Biochemist: An arginine on one of the target's helices sits surrounded by heavy-chain side chains. The target is archaeal large ribosomal subunit protein eL20, and the binder is an antibody Fv.

Target: MKAFLVTGSFADPRKEQPFSIEMAAEDEASVREKTLSTIGSRHKMKRWQIKIDKVEEIPADKVESHLVKYQIGA

Starting design: VH: QVQLQQSGAELVRPGASVTLSCKASGYMFIFLEIHWVKQTPVHGLEWIGTIALFHDITAYNQKFKGKAILTAGKSSSTAYMELRSLTSEDSAVYYCTGGLRYEYYWGQGTLVTVSA VL: DVVMTQTPLSLPVSLGDQASISCRSSQSLLDSNGNTYVHWYLQKPGQSPNLLIYKVSNRYSGVPDRFSGSGSGTDFTLKISRVEAEDLGVYFCSQTYGIETTFGGGTKLEIK

The two are predicted to dock like this:
Amino acid sequence: MKAFLVTGSFADPRKEQPFSIEMAAEDEASVREKTLSTIGSRHKMKRWQIKIDKVEEIPADKVESHLVKYQIGA
Amino acid sequence: QVQLQQSGAELVRPGASVTLSCKASGYMFIFLEIHWVKQTPVHGLEWIGTIALFHDITAYNQKFKGKAILTAGKSSSTAYMELRSLTSEDSAVYYCTGGLRYEYYWGQGTLVTVSA
Amino acid sequence: DVVMTQTPLSLPVSLGDQASISCRSSQSLLDSNGNTYVHWYLQKPGQSPNLLIYKVSNRYSGVPDRFSGSGSGTDFTLKISRVEAEDLGVYFCSQTYGIETTFGGGTKLEIK
């Protein structure tokens, strides 16, 4: 498990909603799929309503979320 | 800014159960970590548990396992805590607190009074 | 279980005084990556707690620079260089190690 920072936005009829979240995952492809699947499923959004701007692997010592740090074993 | 709005005060009988709610706004609920904290004069602040949907985490302080049950309604952007088998020891102010990484916002607290 | 011992329980001050509040943990809170998740909160009368300092020494947005945090390992300190009336209330430290969080017992900062 590695740590990633995911930045993006999702479409809202009135206003684009930005997000920035740390995530534990195996690789960048898994990050993208989990982000799209989880946001889409939990907020009933279509994948085209979700824009991922950046996926960046972060070193364990740069992880700010204690939950992500716990998940990657750091 | 994230805002957490908690349900109103509860006056309940011993042995009953109560469900407290914590409605989040100002950020996507799925990304929030929602923590529940008990406050009493005797014990101060005690972490009860954490629910974080995006990370697939539901975790409990061992002291509160069996007492508290954490759930969330994704469509309502609301976290819930059920307190079971209430006794006078459960009389407290209960907070939800939540955020992303280290930016934790606090609800206003819910007073629970357990009285015969 | 990690225990956070906070002292003093009550800290009477005059406005303009320096104040110092201590938290000590029952074990080192330095993780394998050199991080320490110790935070400080202020609960003003009639309010919920508000974040002041995160990860030992980082001031949260909007927190005046008269607040500073320091420490390492087991010993942590919150200092207020010049107490103002808006600073009165109960201060709590917290720690997170793994997934579990514990709090100090609180310090009431009050006018003597």
């Amino acid at each position: 498990m590695k740590a990633f920072l995911v930045t993006g936005s999702f479409a809202d009829p009135r206003k684009e909603q930005p997000f920035s979240i740390e995530m534990a995952a195996e690789d960048e492809a898994s990050v993208r799929e989990k982000t799209l699947s989880t946001i889409g499923s939990r907020h009933k959004m279509k994948r085209w309503q979700i824009k991922i701007d950046k996926v960046e692997e972060i070193p364990a010592d740069k992880v700010e979320s204690h939950l992500v740090k716990y998940q990657i074993g750091a | 800014q994230v805002q957490l709005q908690q349900s109103g005060a509860e006056l309940v009988r011993p042995g009953a159960s109560v469900t407290l709610s914590c409605k989040a706004s100002g950020y996507m609920f799925i990304f929030l970590e929602i923590h529940w904290v008990k406050q009493t004069p005797v014990h101060g602040l005690e972490w009860i548990g954490t629910i974080a949907l995006f990370h697939d985490i539901t975790a409990y302080n061992q002291k509160f396992k069996g007492k508290a049950i954490l759930t969330a309604g994704k469509s309502s952007s609301t976290a819930y805590m059920e307190l079971r088998s209430l006794t006078s020891e459960d009389s407290a102010v209960y907070y939800c607190t939540g955020g992303l990484r280290y930016e934790y916002y606090w609800g206003q607290g819910t007073l629970v009074t357990v009285s015969a | 279980d990690v225990v956070m011992t906070q002292t003093p329980l009550s800290l009477p001050v005059s406005l303009g005084d320096q104040a110092s509040i201590s938290c000590r943990s029952s074990q080192s809170l330095l993780d394998s990556n050199g991080n320490t998740y110790v935070h400080w909160y202020l609960q003003k009368p009639g309010q919920s707690p508000n974040l002041l300092i995160y990860k030992v020494s980082n001031r949260y947005s909007g927190v005046p620079d008269r607040f500073s945090g320091s420490g390492s390992g087991t010993d942590f300190t919150l200092k207020i260089s010049r107490v103002e009336a808006e600073d009165l209330g109960v201060y709590f430290c917290s720690q997170t190690y793994g997934i579990e969080t514990t709090f100090g017992g609180g310090t009431k900062l009050e006018i003597k």

How should I read what follows?

Structural biologist: Every structure and outcome here is computed, and none is measured. That arginine is Arg42. Binder residues carry H: or L: for heavy or light chain, numbered sequentially along each, and target residues have no prefix.

Biochemist: Take H:L53D/L:N33Y. H:Leu53 rests against Arg42, and L:Asn33 against Ala60 and Asp61.

Structural biologist: Predicted stability is about unchanged, so the start remains the working design. The aspartate only grazes Arg42 despite their opposite charges, while the tyrosine meets Ala60 and Gly73.

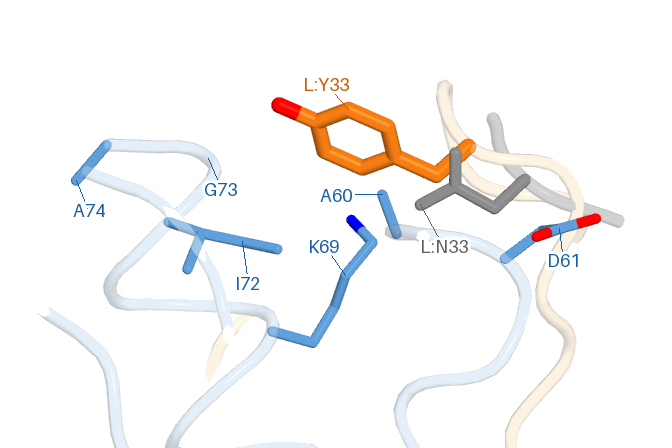
L:N33Y near Ala60, Asp61 and Gly73, with the old side chain gray, the new one orange and target residues blue. The close-ups each come from a single predicted structure, whose polar contacts are dashed; the text follows the consensus of the predictions, so the two can differ.

Biochemist: What about H:M28S/H:G99R? The methionine touches Phe10, His43 and Met45, and the glycine has no lasting contact.

Structural biologist: This mutant is predicted to stabilize the complex and becomes the working design. In CDR-H1, H:Ser28 hydrogen-bonds to His43; in CDR-H3, H:Arg99 bonds to the Glu64 backbone. Either new polar link could contribute.

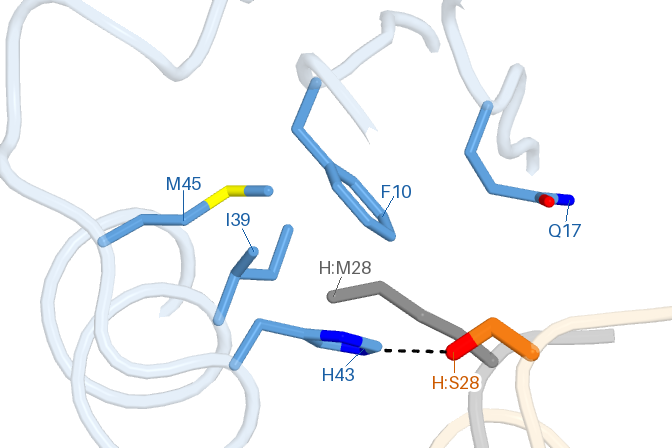
H:M28S with Phe10, Gln17, His43 and Met45.

Biochemist: H:F54S replaces a CDR-H2 ring lying against Ile21, Met23, Thr35 and Thr38.

Structural biologist: By the model, it is less likely to bind. Serine hardly reaches that surface, probably leaving a largely nonpolar patch between strand and helix uncovered.

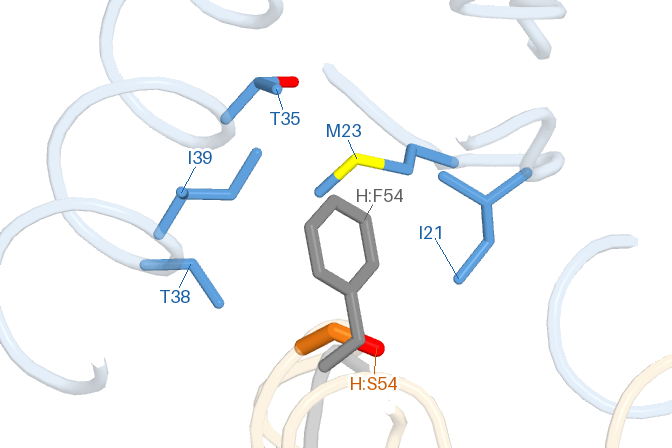
H:F54S with Ile21, Met23, Thr35 and Thr38.

Biochemist: And H:I30L, where the isoleucine contacts Ile39 and Arg42?

Structural biologist: The replacement is predicted to stabilize the complex, and it is kept. Leucine adds Thr38, and the framework backbone at H:Lys74 and H:Ser76 now hydrogen-bonds to Arg42. Branching farther from the main chain may fit this helix better.

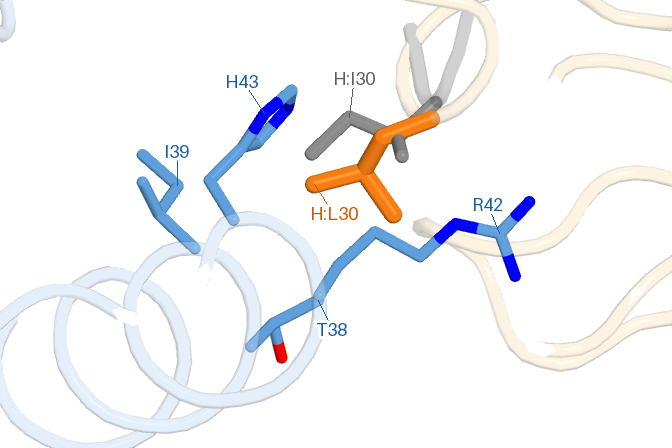
H:I30L with Thr38, Ile39 and Arg42.

Biochemist: In H:H55T/L:Y37N, the histidine touches Ile21 and bonds to the Glu22 backbone and, through its own backbone, to Gln71. The tyrosine lies against His66 and Lys69.

Structural biologist: Together they are predicted to destabilize the complex. Both smaller residues merely brush the target, so lost packing is a plausible cause at either site.

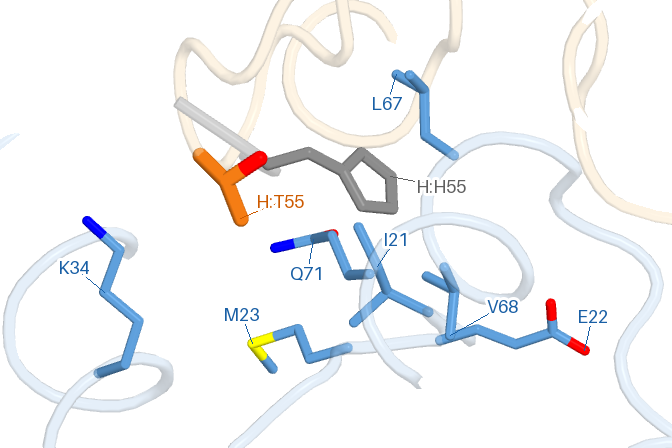
H:H55T with Ile21, Glu22, Met23, Lys34 and Gln71.

Biochemist: How does H:Y102K fare? That CDR-H3 tyrosine sits against Glu64.

Structural biologist: It is more likely to bind, by the model, and becomes the working design. Lysine keeps the Glu64 contact, and H:Arg99 settles against Ser65. Positive charge may suit the acidic neighbor, though no salt bridge from the lysine appears.

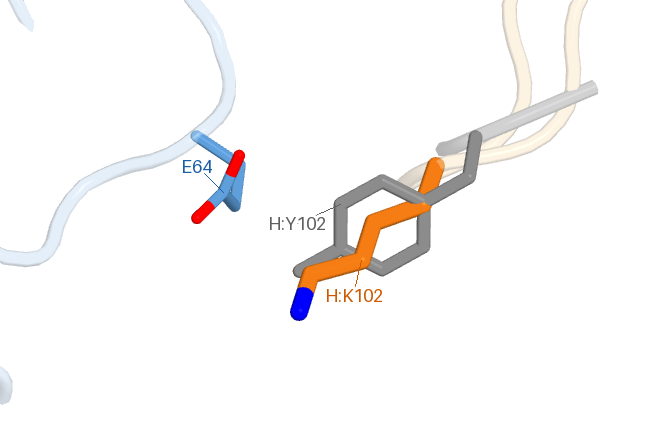
H:Y102K beside Glu64.

Biochemist: Consider H:Y27W/H:F54V. The tyrosine touches Pro18 and bonds to its backbone, while the phenylalanine covers Ile21, Met23 and Thr38.

Structural biologist: The prediction is a destabilized complex. Tryptophan spreads over Phe10, Gln17, Pro18 and Phe19, but valine gives up Ile21. Shrinking H:Phe54 may again be costly, though the tryptophan could share the blame.

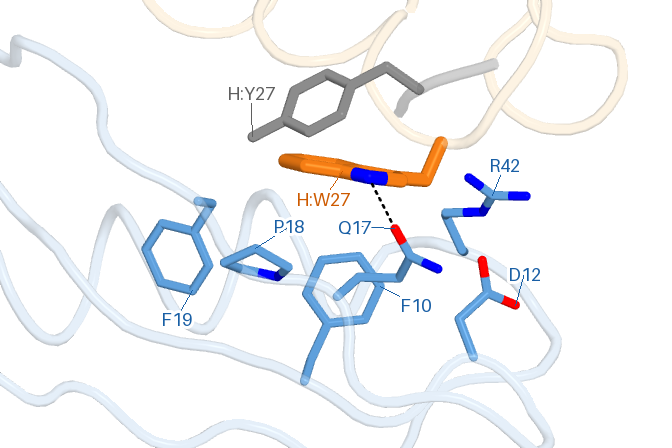
H:Y27W with Phe10, Gln17, Pro18 and Phe19, the old binder laid onto the new pose.

Biochemist: L:I99E changes a CDR-L3 residue that meets Leu67 and Tyr70.

Structural biologist: The model makes this mutant less likely to bind. Glutamate holds on to Tyr70 but loses Leu67, and a charge presumably suits this greasy helix face poorly.

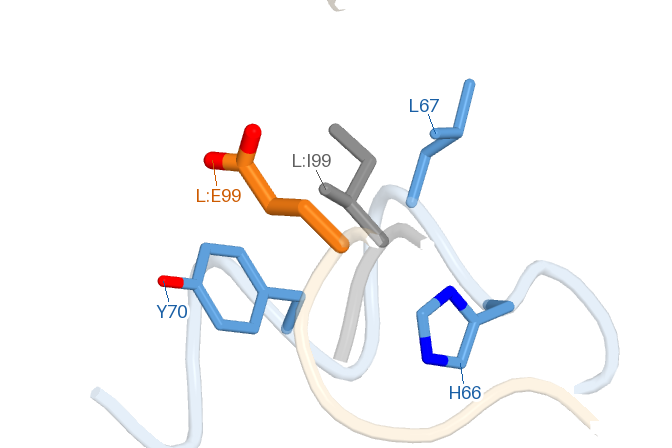
L:I99E with His66, Leu67 and Tyr70.

Biochemist: What of H:F31L? The ring nestles among Phe10, Phe19, Ile21 and Ile39.

Structural biologist: That is predicted to destabilize the complex severely. Leucine retains Phe19 and Ile21 but not Phe10 or Ile39, and H:Leu30 also loses Ile39. Hydrophobicity alone seems insufficient; spanning this pocket probably takes the ring's breadth.

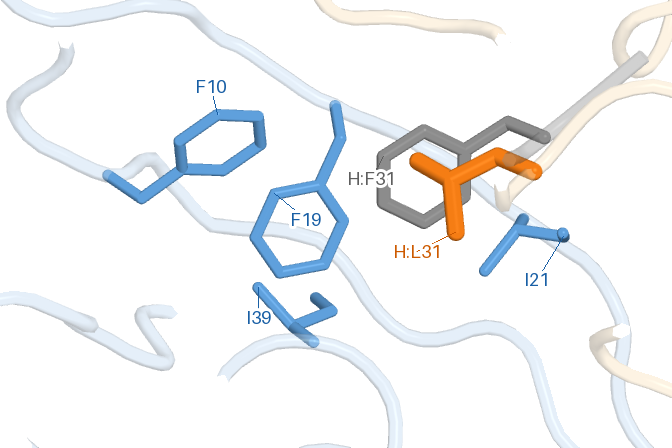
H:F31L with Phe10, Phe19, Ile21 and Ile39.

Biochemist: H:F54L/H:I57L alters the ring on Ile21, Met23 and Thr38, plus an isoleucine on Leu67 and Gln71.

Structural biologist: Binding is far less likely, by the model. H:Leu54 loses Thr38, and H:Leu57 scarcely reaches Leu67. Both stay nonpolar, which suggests that shape matters, but their effects can't be separated.

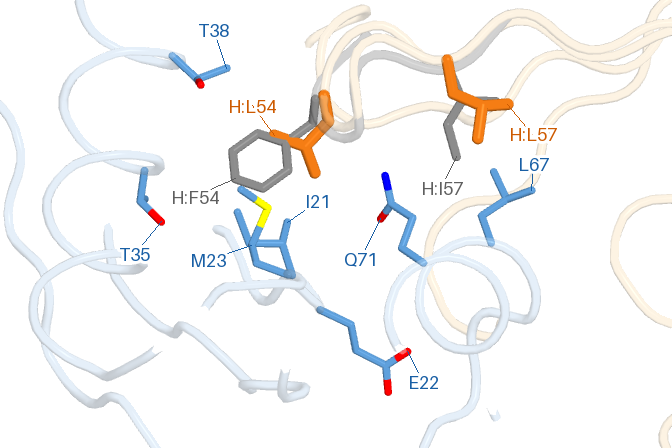
H:F54L/H:I57L with Ile21, Met23, Thr38, Leu67 and Gln71.

Biochemist: And H:S28A, at the serine bonded to His43?

Structural biologist: A large destabilization is predicted. Alanine makes no stable contact, and no other contact is lost, which points to the hydroxyl being valuable in this design.

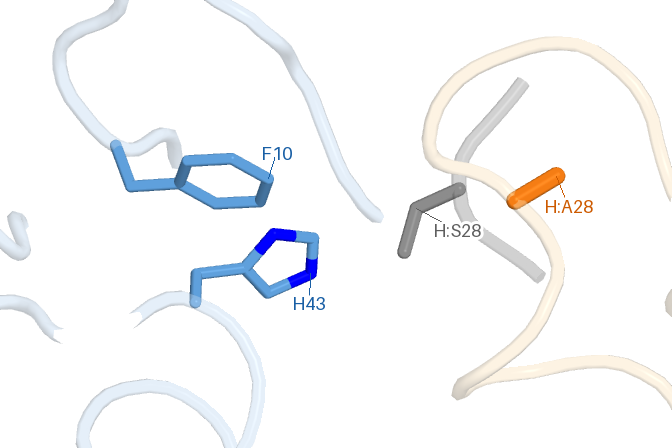
H:S28A with Phe10 and His43.

Biochemist: H:S28Y/H:R99N changes that same His43 partner along with the arginine, which now touches and hydrogen-bonds to Ser65.

Structural biologist: This mutant is much less likely to bind, by the model. Tyrosine lies against Phe10, Gln17 and His43 without the hydrogen bond, and asparagine loses steady touch with the target. The added packing apparently can't make up for the polar losses.

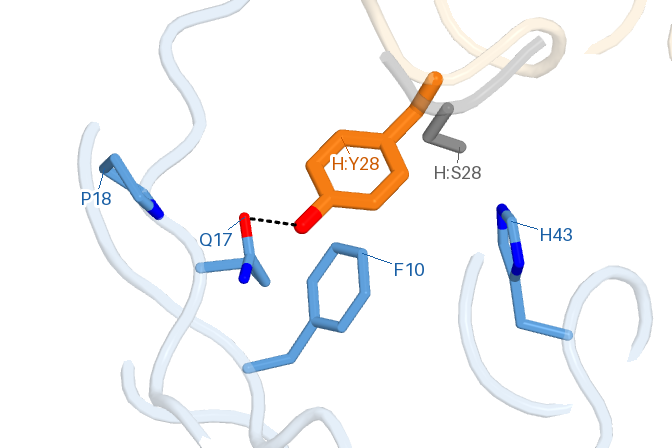
H:S28Y with Phe10, Gln17, Pro18 and His43.

Biochemist: Then H:H55Y/L:N33Y. The histidine contacts Ile21 and, by its backbone, Gln71; the asparagine contacts Ala60 and Asp61.

Structural biologist: The pair is predicted to destabilize the complex. Both tyrosines gain packing and bond to target backbone, at Glu22 and Ile72 respectively. However, H:Ile57 loses Gln71 and framework bonds to Arg42 disappear, so the larger rings may shift the fit.

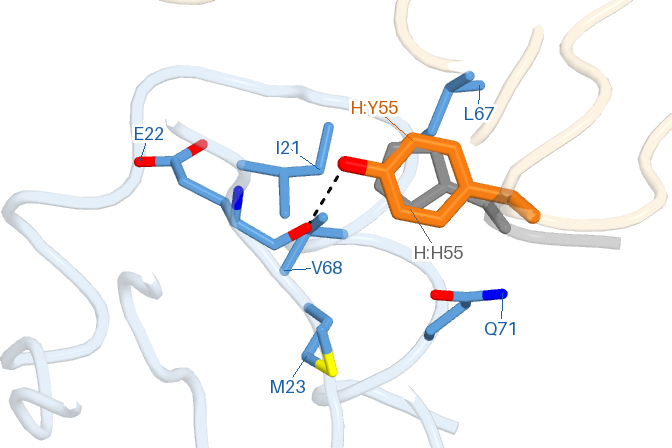
H:H55Y with Ile21, Glu22, Val68 and Gln71.

Biochemist: What happens with H:L53I? The leucine by now only skims Arg42.

Structural biologist: It comes out less likely to bind, by the model. Isoleucine packs against Arg42 and H:Phe54 gains Thr35, so the contacts don't explain the result.

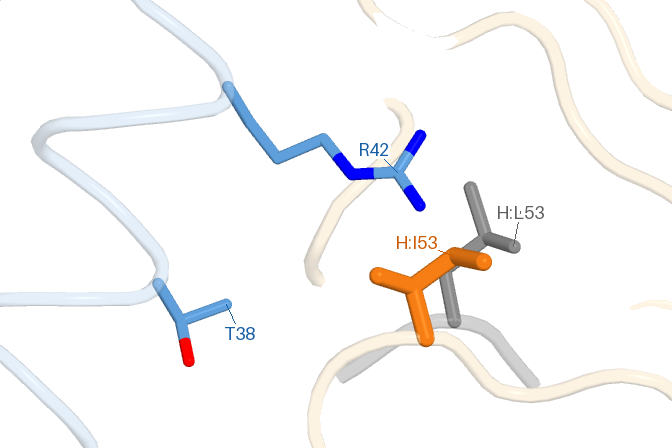
H:L53I with Thr38 and Arg42.

Biochemist: In H:L30Y/H:R101I, the leucine lies along Thr38, Ile39 and Arg42, and the arginine hydrogen-bonds to Ser20.

Structural biologist: These replacements are predicted to destabilize the complex strongly. Tyrosine misses Ile39, while isoleucine packs along Ser20 to Glu22 and against Glu64 but has no side-chain group for hydrogen bonding. Either loss might be responsible.

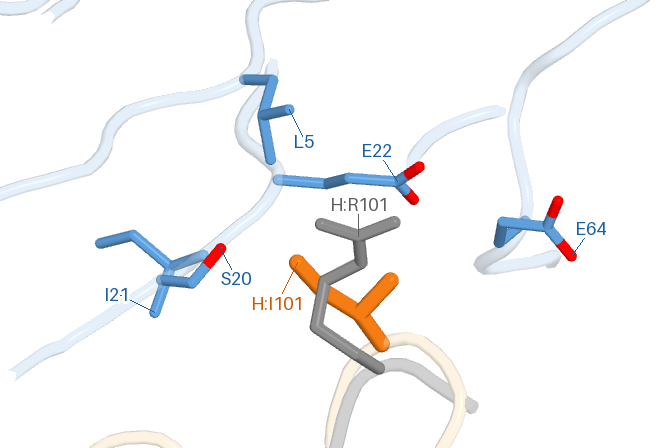
H:R101I with Ser20, Ile21, Glu22 and Glu64.

Biochemist: H:I57V trims the residue touching Leu67 and Gln71.

Structural biologist: The model finds it about as likely to bind, and the working design keeps isoleucine. Valine holds Leu67 and lets go of Gln71, suggesting that the latter contact is dispensable.

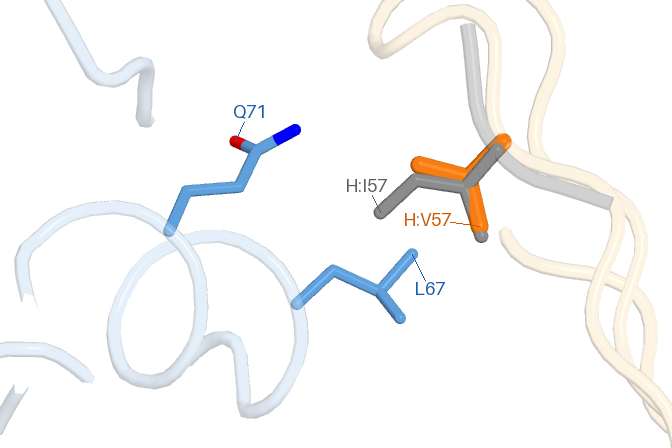
H:I57V with Leu67 and Gln71.

Biochemist: How about H:Y27H/L:T96D? The tyrosine engages Pro18, and the threonine sits against His66.

Structural biologist: This mutant is predicted to stabilize the complex and is carried forward. H:His27 touches Gln17, and L:Asp96 stays on His66. New hydrogen bonds join H:Arg99 to His66, L:Lys55 to the Val63 backbone, and the L:Tyr97 backbone to Lys69. They may outweigh the loss of the H:Ser28 bond to His43, but neither replacement can be credited alone.

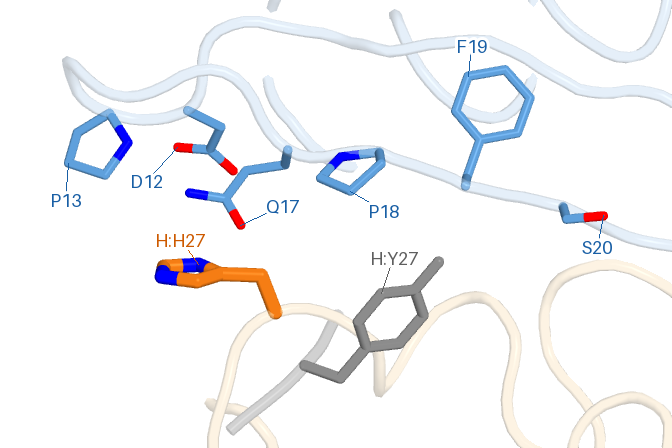
H:Y27H with Gln17, Pro18 and Phe19.

Biochemist: And H:I57F, again at the isoleucine on Leu67 and Gln71?

Structural biologist: The complex is predicted to be greatly destabilized. The ring keeps Leu67 and trades Gln71 for Tyr70, while light-chain bonds to the Ala60 and Val63 backbones vanish. Its bulk may nudge the light chain out of place.

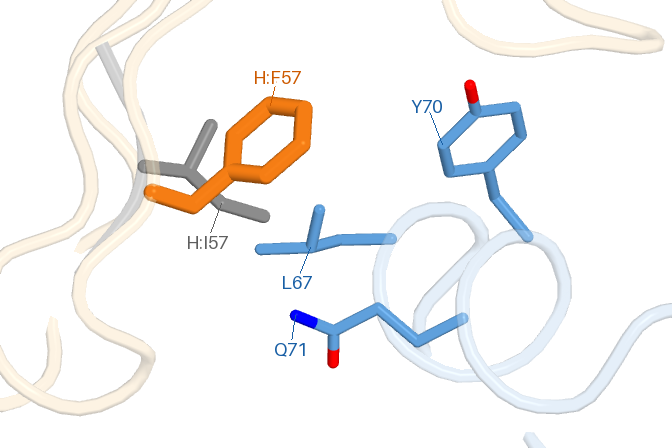
H:I57F with Leu67, Tyr70 and Gln71.

Biochemist: Which design is best overall?

Structural biologist: The one carrying H:Y27H/H:M28S/H:I30L/H:G99R/H:Y102K/L:T96D. By the model, it is far more likely to bind than the start, and its interface is predicted with confidence.

Final design: VH: QVQLQQSGAELVRPGASVTLSCKASGHSFLFLEIHWVKQTPVHGLEWIGTIALFHDITAYNQKFKGKAILTAGKSSSTAYMELRSLTSEDSAVYYCTGRLRKEYYWGQGTLVTVSA VL: DVVMTQTPLSLPVSLGDQASISCRSSQSLLDSNGNTYVHWYLQKPGQSPNLLIYKVSNRYSGVPDRFSGSGSGTDFTLKISRVEAEDLGVYFCSQDYGIETTFGGGTKLEIK

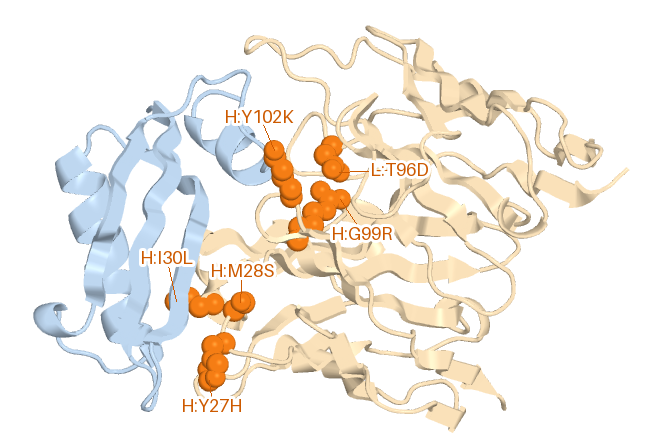
The whole final complex, with the target pale blue, the binder pale orange and side chains that differ from the start as orange spheres.

Biochemist: So what does this target want from a binder?

Structural biologist: The predictions favor well-fitted nonpolar side chains at the core: H:Phe31 among Phe10, Phe19, Ile21 and Ile39, H:Phe54 over Ile21, Met23 and Thr38, and H:Leu30 along the Arg42 helix. Leu67 suits compact branched partners, with isoleucine or valine at H:57 and isoleucine at L:99.

Around that core they favor polar residues. Serine beats alanine at H:28, although its bond to His43 is absent from the final model, and lysine beats tyrosine at H:102, beside Glu64. H:Arg99, H:His27 and L:Asp96 belong to favored pairs, so their individual worth is less certain.

The predictions argue against shrinking either phenylalanine, putting a ring at H:57, placing glutamate at L:99 or swapping H:Leu53 for isoleucine. Extra contacts alone are a poor guide, since several mutants gain them and still lose predicted stability.